The target was UPF0235 protein VR67_13490, from Bacteria.

Target sequence: MLDIREDTGGVTIRVRVQPRASKNQLAGEMDGALKVRLAAPPVDGAANRSCCEFIAGLLGVAKTRVEIVHGHTGRNKTVRVAGITAVEARDRLKY

Starting antibody Fv, numbered sequentially along each chain: VH: EVQLVQSGAEVKKPGSSVKVSCKASGGTFSDFVYSWVRQAPGQGLEWMGAIDAFFDVTNYAQKFQGRVTITADESTSTAYMELSSLRSEDTAVYYCARPGGAGGSLGYWGQGTLVTVSS VL: NFMLTQPHSVSESPGKTVTISCTRSSGSITDESVQWYQQRPGSAPTTVIYEDDQRPSGVPDRFSGSIDSSSNSASLTISGLKTEDEADYYCQSNDDSLDALVFGGGTKLTVL

All structures and effects described here were computed, and none was confirmed by experiment.

Round 1 combined heavy-chain D52→N/F54→N/G100→V with light-chain D99→N. In the starting design, the first reference, heavy-chain D52 hydrogen-bonded to target N48, F54 lay against target R49 and G100 grazed target V43, while light-chain D99 hydrogen-bonded to the target's G71–T73 backbone. The result was a large predicted loss. The complex could not be modelled reliably, leaving the cause unresolved.

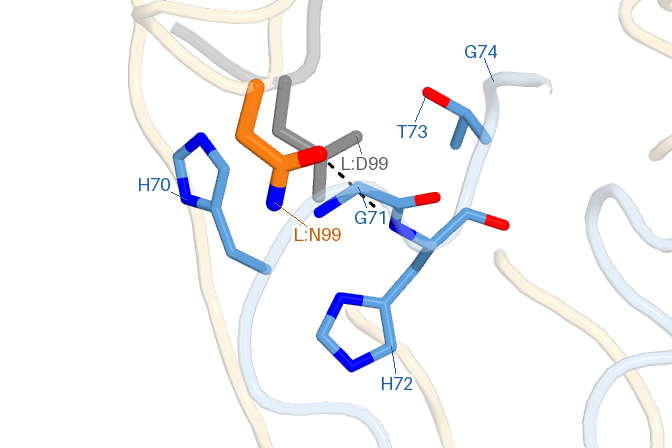
Light-chain D99→N beside target H70–G74, with the old side chain gray, the new one orange and target residues blue. Throughout, dashed lines are the polar contacts of just the one model drawn; some don't hold up in repeat predictions, and the text doesn't count them.

Round 2 paired heavy-chain F55→M with light-chain D31→Q. F55 rested on target C52, E67 and I68, and D31 bonded through its backbone to target R16 and N76. The pair was predicted to be neutral and was not kept. M55 touched target E67 and H72, and Q31 retained the backbone bonds, which probably depended little on the side chain.

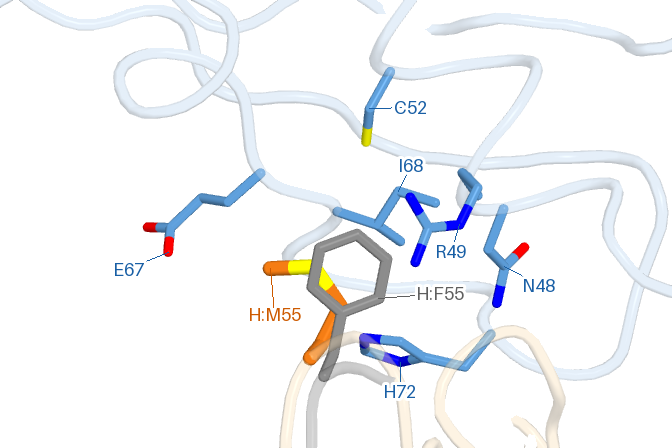
Heavy-chain F55→M near target C52, E67, I68 and H72.

In round 3, heavy-chain N59→Y and light-chain L98→S replaced residues that only brushed target H72 and H70, respectively. They were predicted to be strongly deleterious. No dependable binding geometry emerged, and the faint original contacts did not explain why.

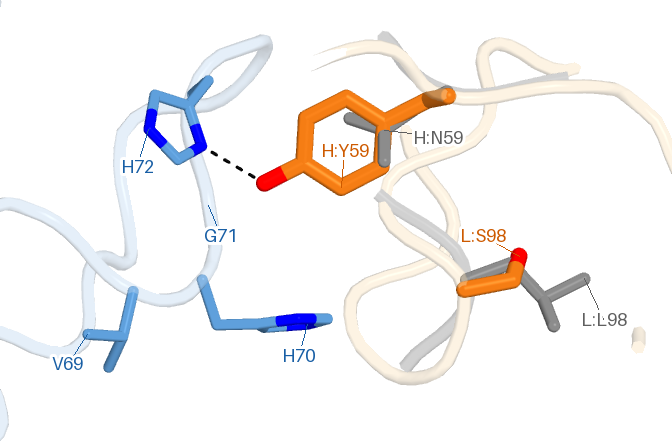
Heavy-chain N59→Y and light-chain L98→S alongside target V69–H72.

Round 4 made the single mutation light-chain S33→M, where the serine just reached target R75. A predicted loss followed. The methionine lay against target P19 and R75, so added contact was not enough; a bulky nonpolar group may have suited this spot beside an arginine poorly.

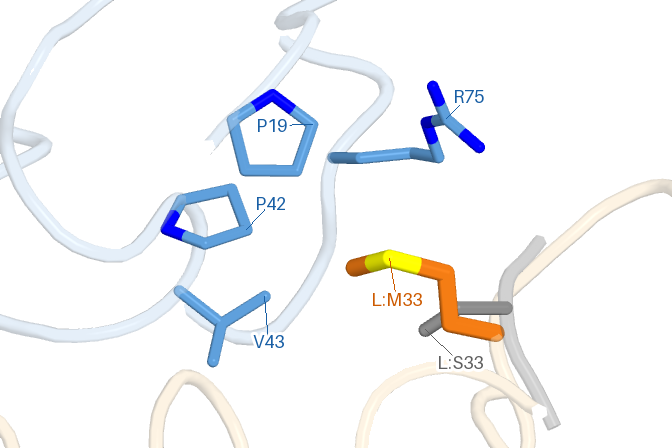
Light-chain S33→M with target P19 and R75.

Round 5 introduced heavy-chain A53→T/F55→Q/G100→Y/A102→F. A53 had no stable target contact, F55 rested on target C52, E67 and I68, and G100 and A102 grazed target V43 and P42, respectively. The set gave a predicted gain and became the reference. F102 reached target V17, P19, L38, A47 and K77, and Y100 leaned on target V43. Q55 stayed against target E67 and I68 and hydrogen-bonded to the I68 backbone, while T53 remained out of contact. Burying an aromatic ring in a largely hydrophobic patch was a plausible source of the gain, although no mutation was tested alone.

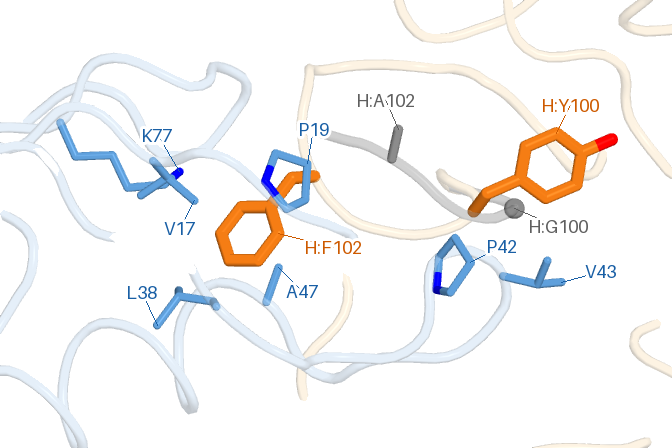
Heavy-chain G100→Y/A102→F among target V17, P19, L38, V43 and A47.

Round 6 joined heavy-chain F54→Q/R98→S to light-chain N94→L/D99→E. F54 covered target N48, R49 and C52, and R98 formed a salt bridge with target D44. N94 and D99 both hydrogen-bonded to target T73. The predicted loss was large, and the antibody could not be placed with confidence. Disturbing the helix contact, the charge pair and the loop bonds together was probably too much.

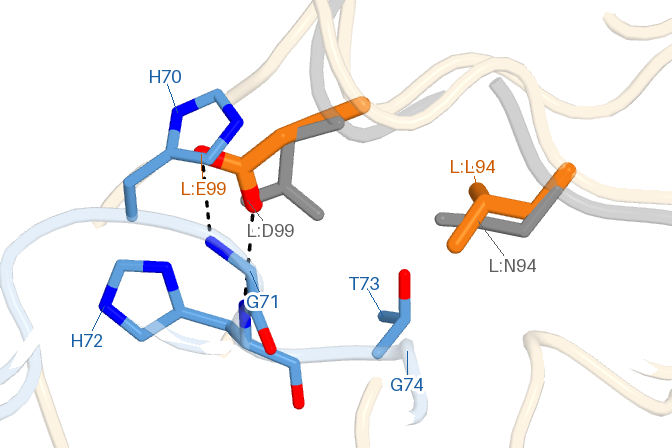
Light-chain N94→L/D99→E at the target's H70–G74 loop.

Round 7 tried heavy-chain F32→Y/G104→S with light-chain S33→E/D99→T. F32 lay on target D44 and G45, G104 shared a backbone hydrogen bond with target T73, S33 skimmed target R75, and D99 held the target's G71–T73 backbone. The combination was predicted to be deleterious. Y32 bonded to the target D44 backbone and E33 formed a salt bridge with target R75. However, S104 lost its bond, and T99 traded the loop backbone bonds for one to target H70. A looser hold on that loop was the likely cost.

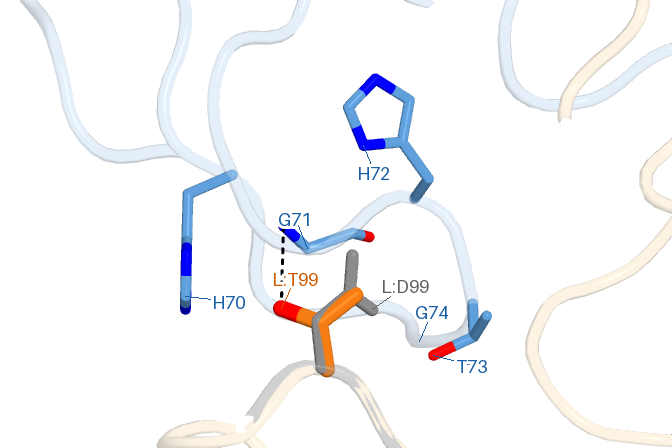
Light-chain D99→T next to target H70–G74.

Round 8 combined heavy-chain D52→N with light-chain S97→F/L98→I/L101→K. D52 contacted target N48 and H72, S97 and L98 lightly touched target H70, and L101 sat against target T73. A large predicted loss resulted, with no reliable structure to inspect. Removing an acid and adding a lysine around the same target loop may have upset its polar network.

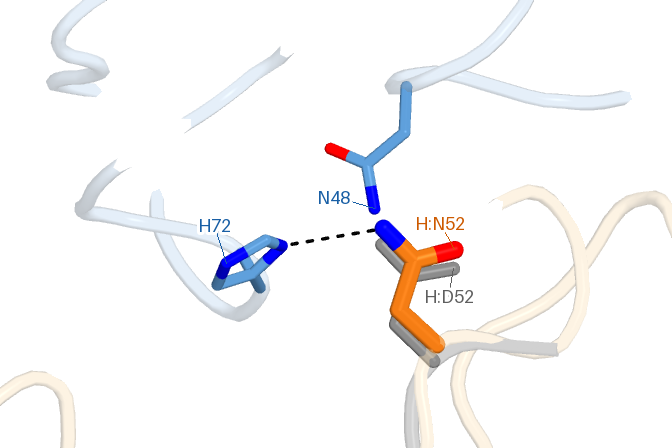
Heavy-chain D52→N with target N48 and H72.

Light-chain E32→Q/D99→Y made up round 9. E32 hydrogen-bonded to the backbone of target R75 and N76 and to the N76 side chain, while D99 engaged target G71–T73. The pair was predicted to be highly deleterious, and its binding geometry was uncertain. Carboxylates accept hydrogen bonds well from backbone amides, so either acid, or both, may have anchored the loop.

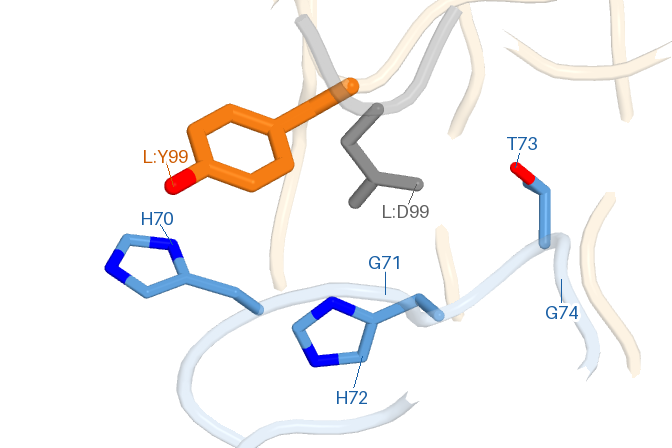
Light-chain D99→Y beside target H70–G74.

Round 10 brought together heavy-chain F54→Q/R98→G and light-chain D31→L/D52→Y. F54 covered the target helix at N48, R49 and C52, and R98 bonded to target V43 and D44. Light-chain D31 made backbone bonds to target R16 and N76, and light-chain D52 grazed target R75. The outcome was a large predicted loss. Q54 scarcely reached target R49 and G98 made no lasting contact, whereas L31 and Y52 behaved like their predecessors. This suggested that the heavy-chain mutations were responsible.

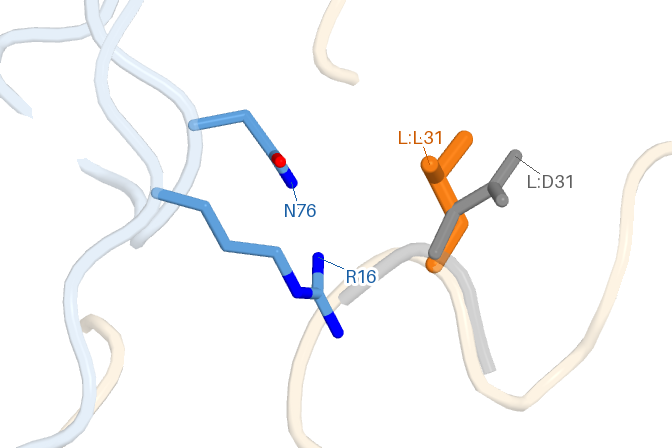
Light-chain D31→L with target R16 and N76.

Round 11 tested light-chain S33→E alone, at the serine bordering target R75. It was predicted to be neutral, and the reference stood. E33 formed a salt bridge with that arginine, but light-chain E32 stopped lying against it, so the new interaction may have merely replaced an existing one.

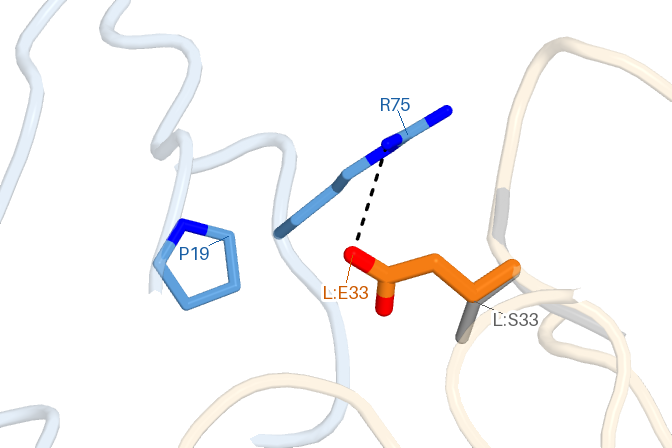
Light-chain S33→E near target P19 and R75.

Round 12 isolated heavy-chain F32→Y, at the ring lying over target D44 and G45. The prediction was essentially unchanged, and the mutation was not adopted. Y32 kept both contacts and bonded to the target D44 backbone, perhaps only repaying the cost of taking its hydroxyl out of water. Together with round 11, this pointed to heavy-chain G104→S or light-chain D99→T as the likelier cause of the round 7 loss.

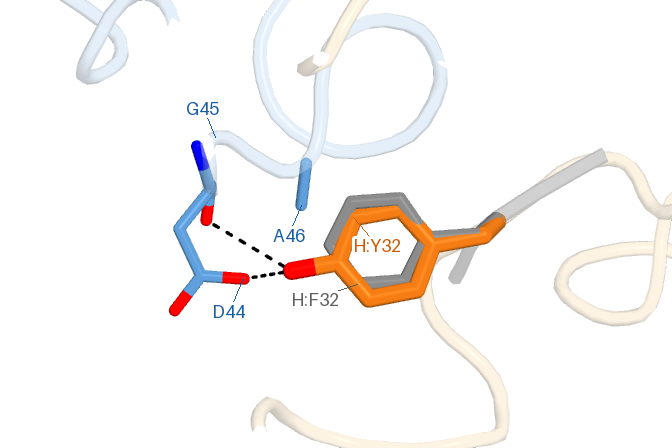
Heavy-chain F32→Y beside target D44, G45 and A46.

Round 13 paired heavy-chain F54→W with light-chain E32→Y. F54 sat on target N48, R49 and C52, and E32 engaged target G74–N76. These mutations were predicted to be severely deleterious. No trustworthy complex was obtained; the larger ring may have crowded the helix, or the tyrosine may have failed to replace the acid's hydrogen bonds.

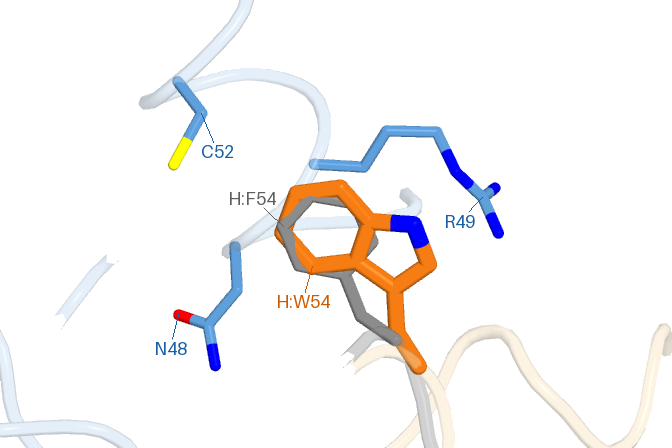
Heavy-chain F54→W at target N48, R49 and C52.

In round 14, heavy-chain G107→L changed a residue without stable target contact, and light-chain S33→D changed the serine near target R75. Neither a gain nor a loss was predicted, so the reference remained. L107 stayed clear of the target, and D33 formed a salt bridge with target R75. As with glutamate, that charge pair appeared to add little.

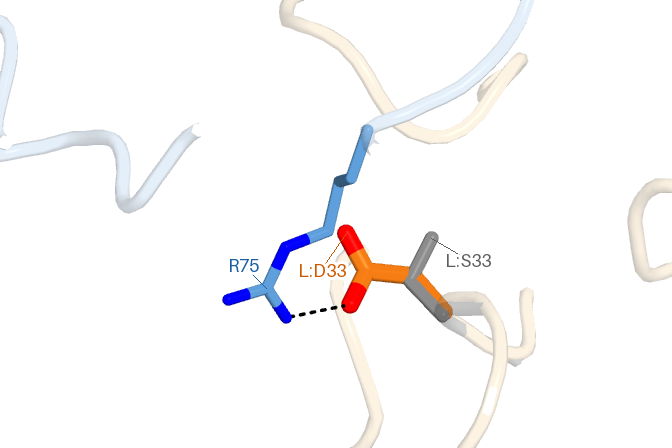
Light-chain S33→D with target R75.

Round 15 combined heavy-chain F54→V, at the ring covering target N48, R49 and C52, with light-chain S97→Y, at a serine brushing target H70. This produced a predicted loss. Y97 made a backbone bond to target H70, but V54 hardly reached target R49, and heavy-chain V57 came away from target H72. Valine was probably too short to cover the helix.

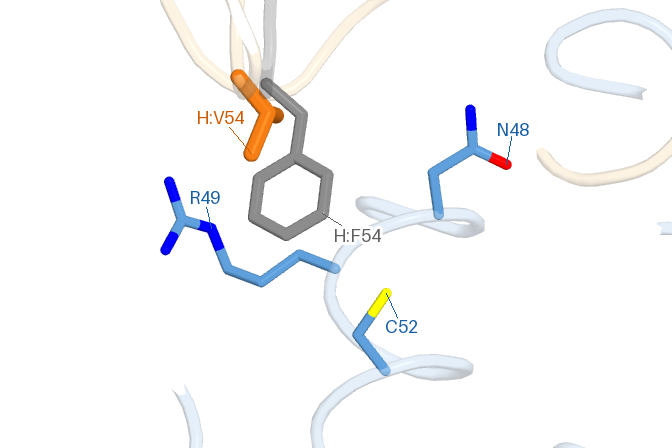
Heavy-chain F54→V near target N48, R49 and C52.

Round 16 tried heavy-chain V57→T with light-chain D96→N. V57 touched target H72, and D96 hydrogen-bonded to target H70 and N76. The pair was predicted to be beneficial and became the reference. T57 kept its contact, while N96 kept the target H70 bond and now bonded to the backbone of target N76. Light-chain D99 also settled against target H72. These similarly sized replacements may have matched the polar loop better, though their contributions could not be separated.

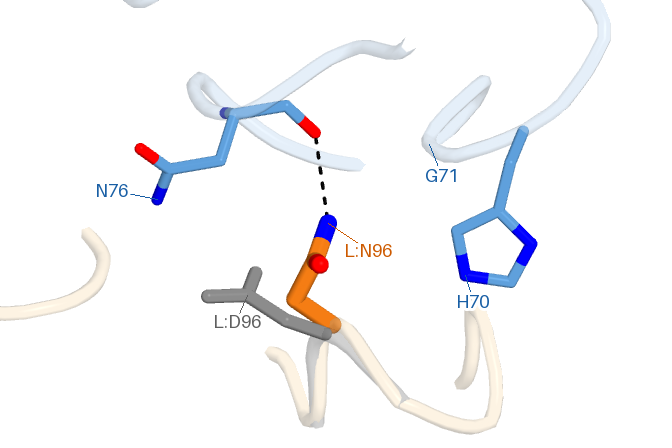
Light-chain D96→N with target H70, G71 and N76.

Round 17 made the single mutation heavy-chain P99→L, at a proline with no persistent target contact. It brought a predicted gain and was carried into the reference. L99 rested against target T73, and heavy-chain F102 left target K77 while gaining contact with target P41 and a backbone bond to target R75. Besides adding nonpolar contact, replacing proline may have freed the heavy-chain CDR3 loop to fit more closely.

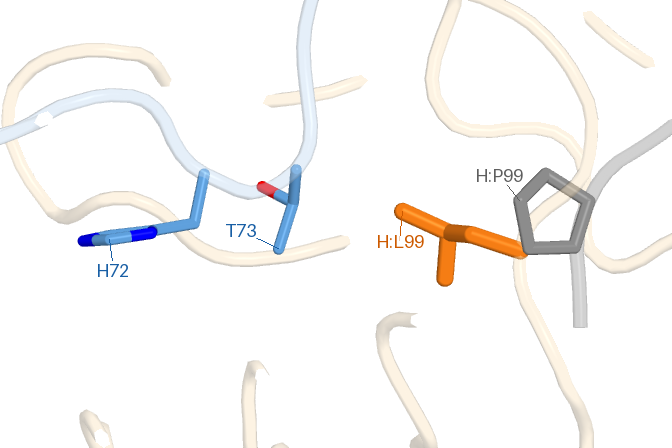
Heavy-chain P99→L beside target H72 and T73.

Round 18 joined heavy-chain Q55→F to light-chain E32→Y/N94→Y/N96→D. Q55 hydrogen-bonded to target I68, E32 to target R75 and N76, N94 to target T73, and N96 to target H70 and N76. A large loss was predicted, and the complex could not be modelled with confidence. Because heavy-chain F55 and light-chain D96 had been tolerated in the starting design, the bulky tyrosines were the likelier cause.

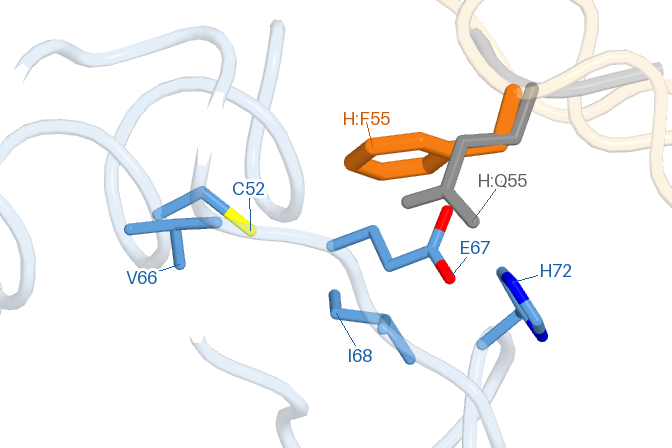
Heavy-chain Q55→F near target C52, E67 and I68.

The best design overall was the round 17 reference, carrying heavy-chain A53→T/F55→Q/V57→T/P99→L/G100→Y/A102→F and light-chain D96→N. It represented a large predicted gain over the start, with an interface modelled at moderate confidence.

Final design: VH: EVQLVQSGAEVKKPGSSVKVSCKASGGTFSDFVYSWVRQAPGQGLEWMGAIDTFQDTTNYAQKFQGRVTITADESTSTAYMELSSLRSEDTAVYYCARLYGFGGSLGYWGQGTLVTVSS VL: NFMLTQPHSVSESPGKTVTISCTRSSGSITDESVQWYQQRPGSAPTTVIYEDDQRPSGVPDRFSGSIDSSSNSASLTISGLKTEDEADYYCQSNDNSLDALVFGGGTKLTVL

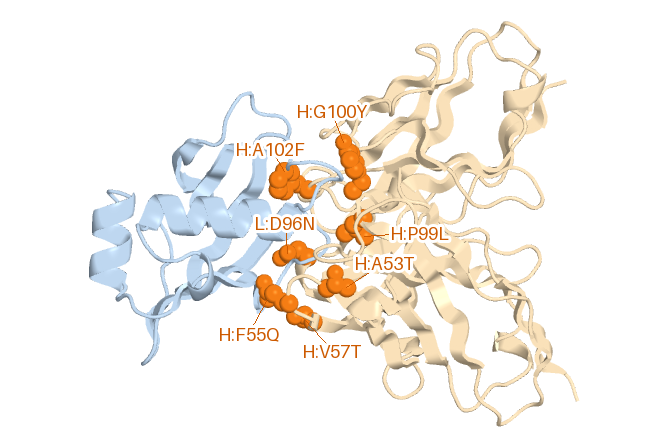
The final complex, with the target pale blue, the binder pale orange and side chains that differ from the start as orange spheres.

The predictions favored a binder that held the target's H70–N76 loop with polar side chains: acids at light-chain E32 and D99 and heavy-chain D52, and amides at light-chain N94 and N96. Leucines at heavy-chain 99 and light-chain 101 supported target T73, and the former was the only gain traced to a single mutation. Elsewhere they favored phenylalanine at heavy-chain 102 for the patch around target V17, P19 and L38, and at heavy-chain 54 for the target's N48–C52 helix surface. Salt bridges from heavy-chain D31 and R98 and light-chain E51 met target R49, D44 and R20, respectively.

The predictions argued against replacing heavy-chain D52, F54 or R98, or light-chain E32, N94 or D99. Every round that did so gave a predicted loss, although each included other mutations. They also disfavored methionine at light-chain 33 and the pairing of heavy-chain N59→Y with light-chain L98→S. An extra salt bridge to target R75 or hydrogen bond to target D44 brought no predicted benefit, whereas nonpolar contact from the heavy-chain CDR3, added with the loop-binding acids intact, accompanied predicted gains.